Side-chain substitutions in a nanobody against a head decoration protein

The target was a head decoration protein from Alphaproteobacteria.

Target sequence: MTALTADRNTPRMIGDDRSGPMAAGVTIFAGAIVMRAVTGHLTKGQTALGLIGVGRAEEQKVNAGAAGAVDVKYRPGIYRFANSAVADLISAADIGGPAYAVDDQTVAKTSATNTRSIAGFVDGVDELGVWVRFDEALAKAYLT

Starting nanobody, numbered sequentially: EVQLVESGGGLVQAGGSLRLSCVASGITSGLYYMAWYRQPPGNERDWVATIINDNIVYADSVKGRFTVSRDNAKNTLYLQMNSLEPEDTATYYCWDFLRDIWGQGTLVTVSS

Every structure and every judgment of binding here came from computation, not from experiment.

The first round made W95S + F97T in the binder's CDR3. W95 had rested against target G25, V26, V62, N63 and A64, and F97 against V62 and A64. The pair seemed to diminish predicted affinity greatly. The variant could not be placed reliably on the target, probably because small polar side chains could not cover the surface that the aromatic rings had buried. The starting design remained the parent.

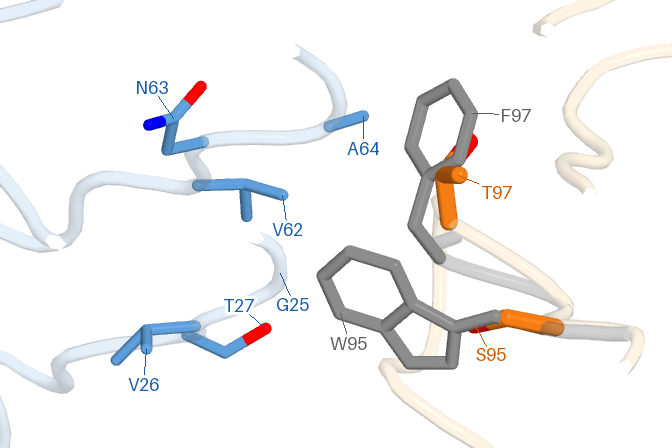
W95S + F97T laid onto the parent's pose, with old side chains gray, new ones orange, and target G25, V26, T27, V62, N63 and A64 blue. Dashes in these pictures mark polar contacts in a single prediction; a bond that most other predictions lack is treated as absent in the text.

W95F + F97L replaced the same rings over target G25, V26 and V62 to A64, this time with smaller hydrophobic groups. The computed effect on binding was strongly unfavorable, and the parent stood. No dependable binding mode emerged. Hydrophobicity alone was apparently insufficient, and size or shape mattered at one or both positions.

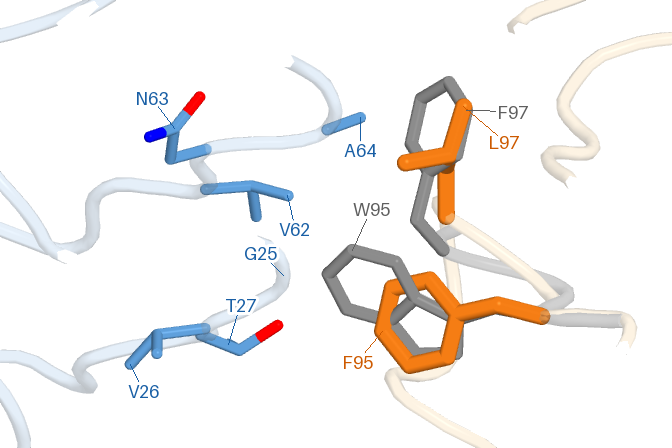
W95F + F97L laid onto the parent's pose, beside target G25 to T27 and V62 to A64.

Y32D changed a CDR1 tyrosine that had no lasting contact with the target. This substitution was predicted to favor binding, and the variant became the parent. The aspartate made no lasting contact either, so the contacts did not explain the gain.

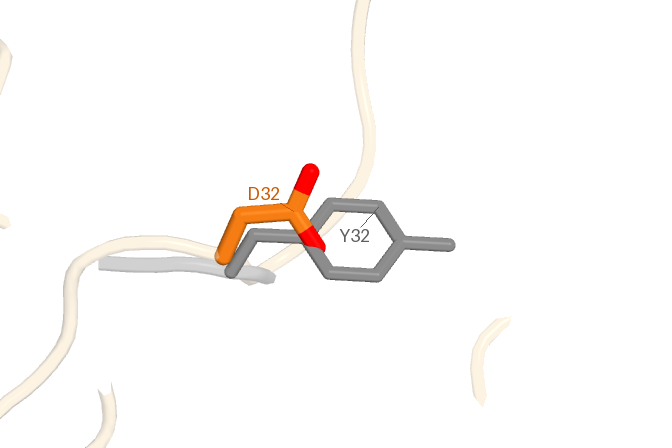
Y32D, with no target residue near enough to be drawn.

Y33F + F97P combined changes in CDR1 and CDR3. Binder Y33 had not engaged the target steadily, whereas F97 lay against target V62 and A64. Following these substitutions, the binder was expected to hold the target more tightly, and both were carried forward. F33 now covered V62 and A64, the backbone of P97 formed a hydrogen bond to target T27, and binder D100 gained contact with target T27 and F29. Losing the hydroxyl may have suited ring 33 to the nonpolar patch, while proline vacated that patch and perhaps stiffened the loop. Neither substitution could be credited alone.

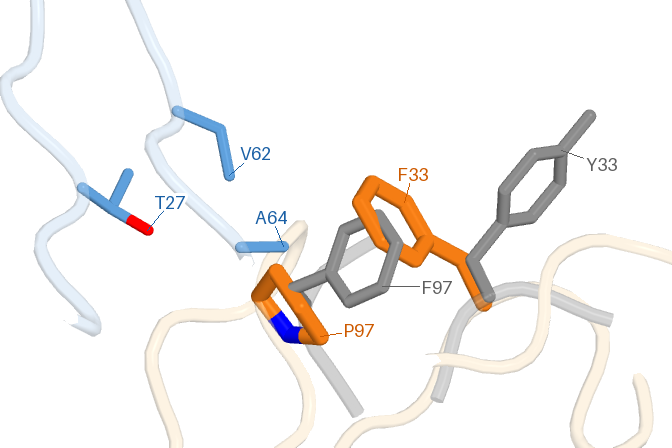
Y33F + F97P beside target T27, V62 and A64.

W95I + P97Y altered the tryptophan lying over target G25, V26, N63 and A64, and the proline whose backbone bonded to target T27. By prediction, the variant probably bound far less strongly, and it was dropped. Its position on the target was uncertain. A branched isoleucine would offer little of the indole's flat face, and tyrosine may also have disturbed the loop.

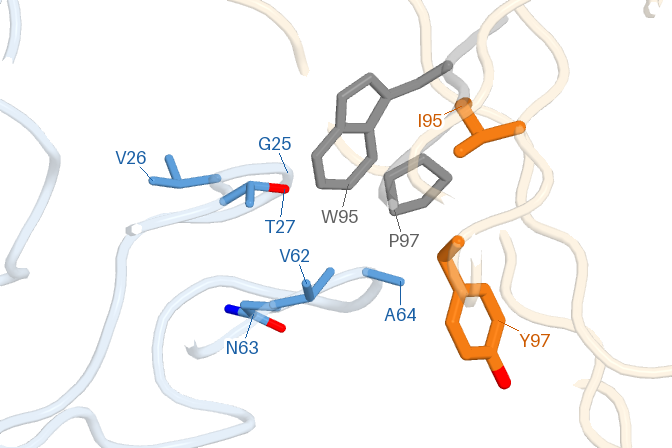
W95I + P97Y beside target G25 to T27 and V62 to A64.

L98I + D100N lay further along CDR3. L98 only grazed target F29, while D100 sat against target T27 and F29 and formed a salt bridge with K44. When assessed, the variant fell far below the parent in modelled binding and was not kept. I98 still grazed F29, and N100 still met T27 and F29, but the salt bridge was gone. Because asparagine has nearly the shape of aspartate without its charge, the lost pairing with lysine was the likeliest cause, although an effect of the isoleucine could not be excluded.

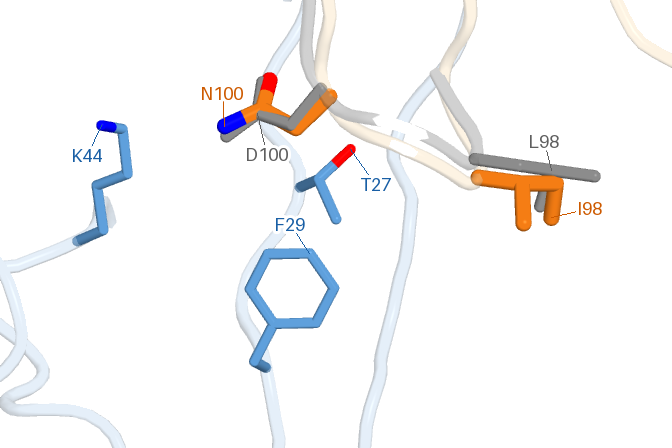
L98I + D100N beside target T27, F29 and K44.

L98V + D100K shortened the leucine at the edge of target F29 and reversed the charge of the aspartate paired with target K44. These substitutions appeared to lower computed affinity sharply, leaving the parent in place. No convincing complex was found. Repulsion between the new lysine and K44 would fit the preceding round, though position 98 had again changed as well.

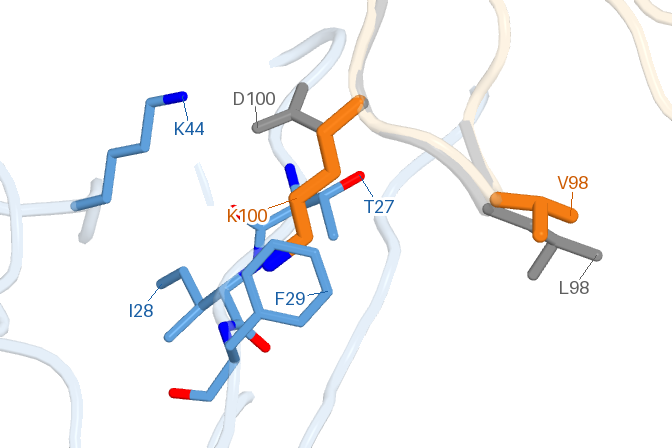
L98V + D100K laid onto the parent's pose, beside target T27, I28, F29 and K44.

F33Y + P97Y restored the hydroxyl to the ring covering target V62 and A64 and replaced the proline bonded to target T27. The predicted effect was highly unfavorable, and neither substitution was retained. Y97 kept the backbone hydrogen bond and took over V62 and A64, while Y33 had no steady hold on the target. The bond to T27 thus neither required proline nor sufficed by itself. The nonpolar patch seemed better served by a phenylalanine from CDR1 than by a tyrosine from CDR3.

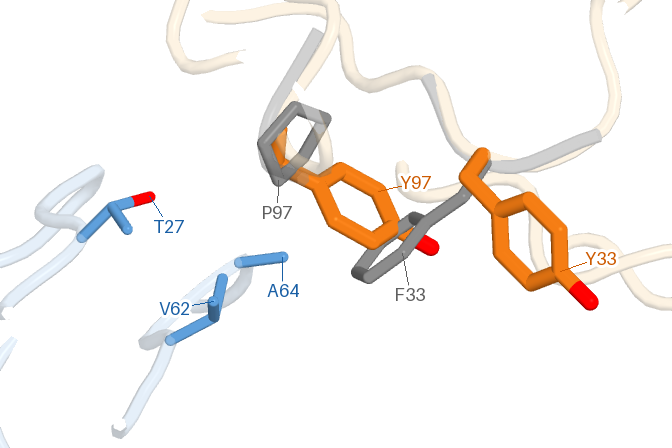
F33Y + P97Y beside target T27, V62 and A64.

F33N + T50Q introduced amides in CDR1 and CDR2. F33 had covered target V62 and A64, and T50 had made a hydrogen bond to the backbone of A64. The combination was computed to be very unfavorable for binding and was set aside. With no trustworthy structure to inspect, the cause remained open: asparagine is a poor match for valine and alanine side chains, and glutamine may have been too long to reproduce the threonine's bond.

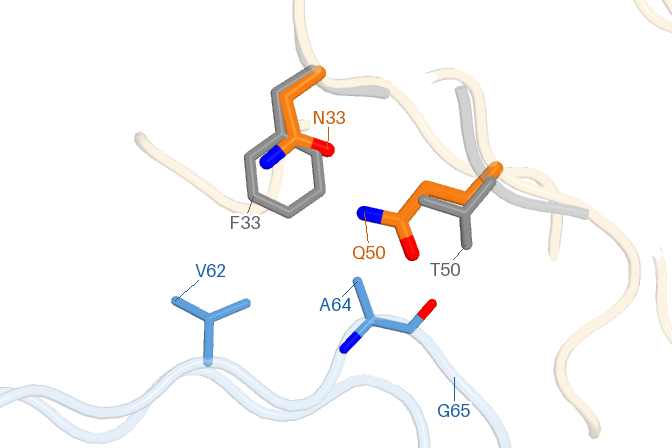
F33N + T50Q laid onto the parent's pose, beside target V62, A64 and G65.

F33M + P97S exchanged the ring on target V62 and A64 for a nonpolar chain, and the proline at target T27 for a small polar residue. After these changes, the binder was expected to bind much less tightly, so the parent stayed. The variant had no well-defined placement. Both new residues are more flexible than those they replaced, which may have undone a closely fitted arrangement.

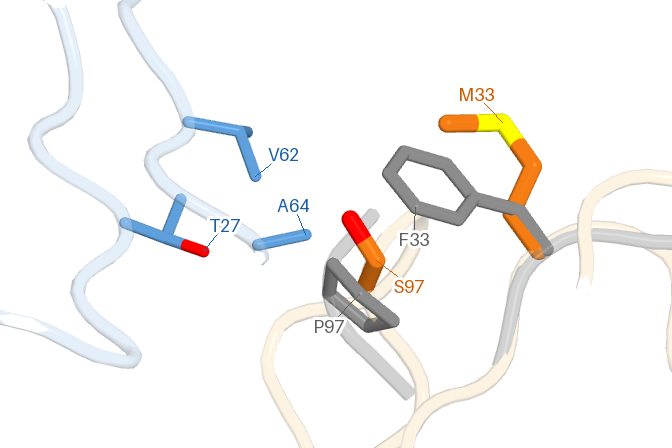
F33M + P97S laid onto the parent's pose, beside target T27, V62 and A64.

I52L + P97F changed a CDR2 residue without persistent target contact and returned phenylalanine to the position bonded to target T27. The variant probably bound much more weakly, according to the prediction, and was discarded. L52 remained uninvolved. F97 reclaimed target V62 and A64, and binder Y37 gained packing against A64, but binder F33 lost its hold on that patch. The backbone bond to T27 also disappeared, as did the contact of binder D100 with target F29. The rings at 33 and 97 appeared to compete for one site, suggesting that part of proline's value lay in leaving room for F33.

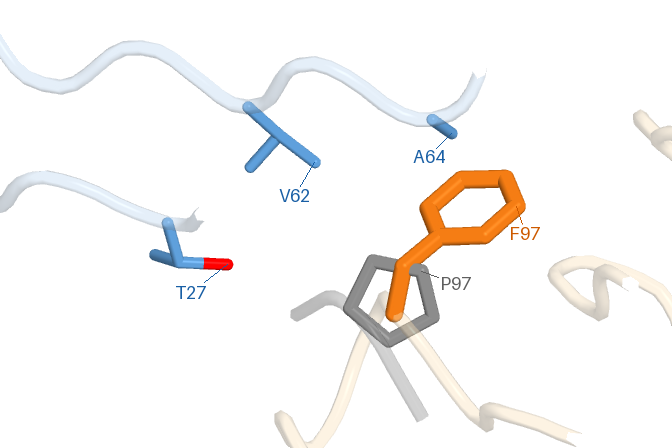
P97F beside target T27, V62 and A64.

F33P + P97S put proline in place of the ring over target V62 and A64, and serine in place of the proline next to target T27. On assessment, the binder greatly underperformed the parent in predicted binding and went no further. Its contacts could not be assigned with confidence. Proline lacks the reach of phenylalanine and might have distorted CDR1, but this round shared P97S with an earlier loss, so the serine might equally have contributed.

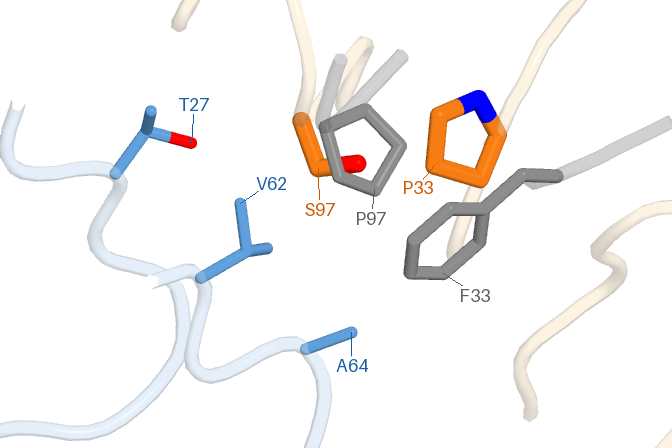
F33P + P97S beside target T27, V62 and A64.

F33V + D100G reduced the side chain on target V62 and A64 and removed the one meeting target T27, F29 and K44. The pair seemed to cut modelled affinity severely, and the parent was unchanged. No reliable docking arrangement was obtained. Valine was perhaps too short to span the patch, while glycine could form no salt bridge and may have loosened CDR3.

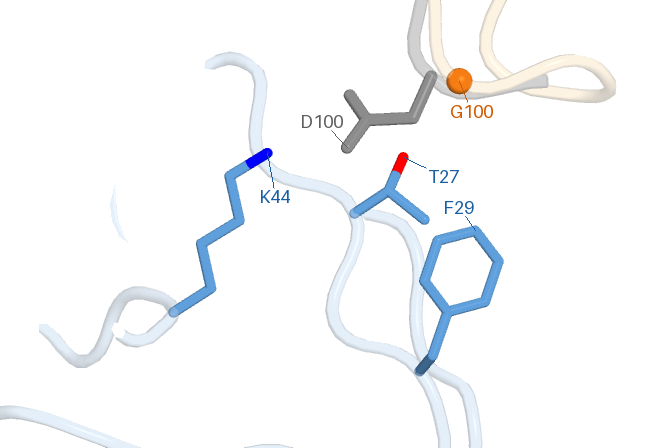
D100G laid onto the parent's pose, beside target T27, F29 and K44.

F33L + D100A placed aliphatic residues at the same sites, replacing the ring on target V62 and A64 and the carboxylate at target K44. The computed effect on binding was again strongly unfavorable, and the variant was rejected. Its orientation on the target was unresolved. Somewhat more bulk than in the previous round evidently did not make up for the missing ring, the missing charge or both.

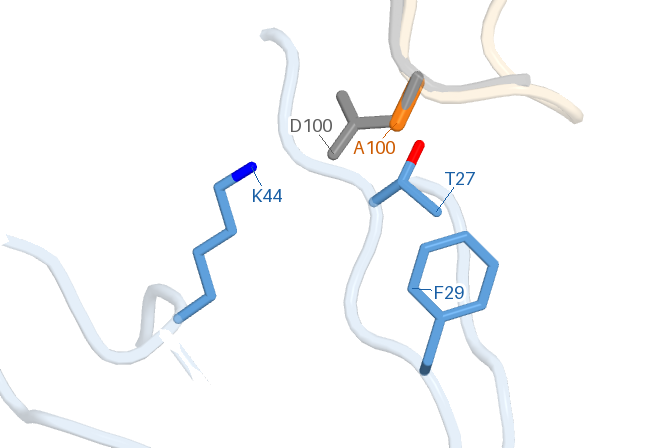
D100A beside target T27, F29 and K44.

V57K + L98P changed a CDR2 valine with no sustained target contact and the CDR3 leucine that brushed target F29. The pair was predicted to be favorable for binding, and the variant became the parent. K57 likewise made no sustained contact and P98 still only brushed F29, so the contacts gave no explanation. A proline next to P97 might have helped hold the loop in shape, but its effect was not separated from that of the lysine.

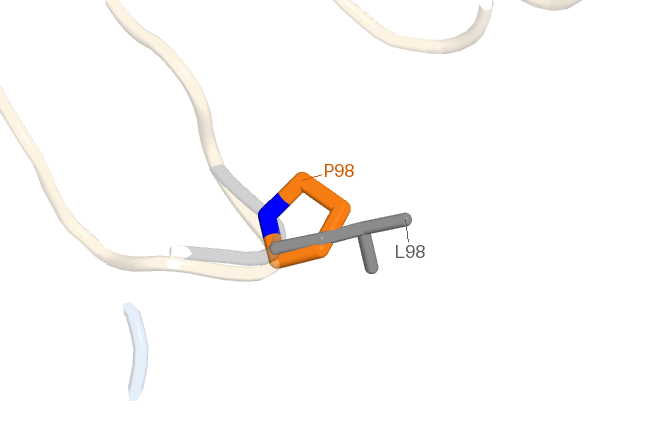
L98P, with no target residue near enough to be drawn.

The best design overall carried Y32D + Y33F + V57K + F97P + L98P. Its predicted binding was far better than that of the starting nanobody, and its interface was modelled with confidence.

Final sequence: EVQLVESGGGLVQAGGSLRLSCVASGITSGLDFMAWYRQPPGNERDWVATIINDNIKYADSVKGRFTVSRDNAKNTLYLQMNSLEPEDTATYYCWDPPRDIWGQGTLVTVSS

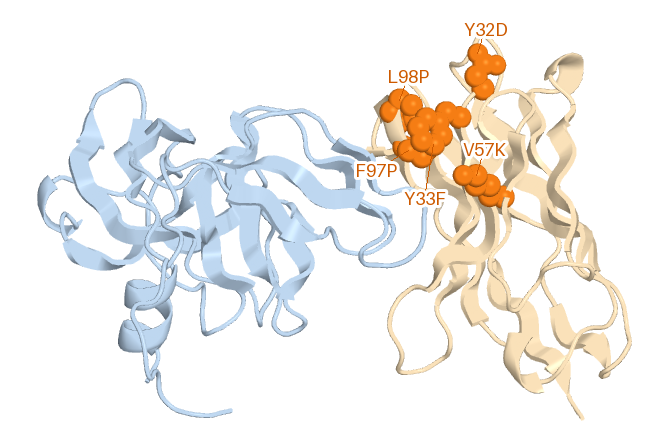
The whole final complex, with the target pale blue, the binder pale orange, and side chains that differ from the start as orange spheres.

The predictions favored a binder that covered the target's small side chains with aromatic rings: tryptophan at 95 over target G25, V26, N63 and A64, and phenylalanine at 33 over V62 and A64. They also favored proline at 97, with its backbone bonded to target T27, and aspartate at 100, lying against target T27 and F29 and paired with K44. Around these, binder Y37 formed hydrogen bonds to the target backbone at G25, A64 and G65, binder W47 and T50 did so at A64, and binder W102 rested on G25. Of this supporting group only T50 was varied, and never alone. Binder D32, K57 and P98 accompanied predicted gains despite little or no contact. The changes to avoid, judged from paired substitutions, were shrinking or removing the rings at 33 and 95, setting a competing ring or a serine at 97, and neutralizing or reversing the charge at 100.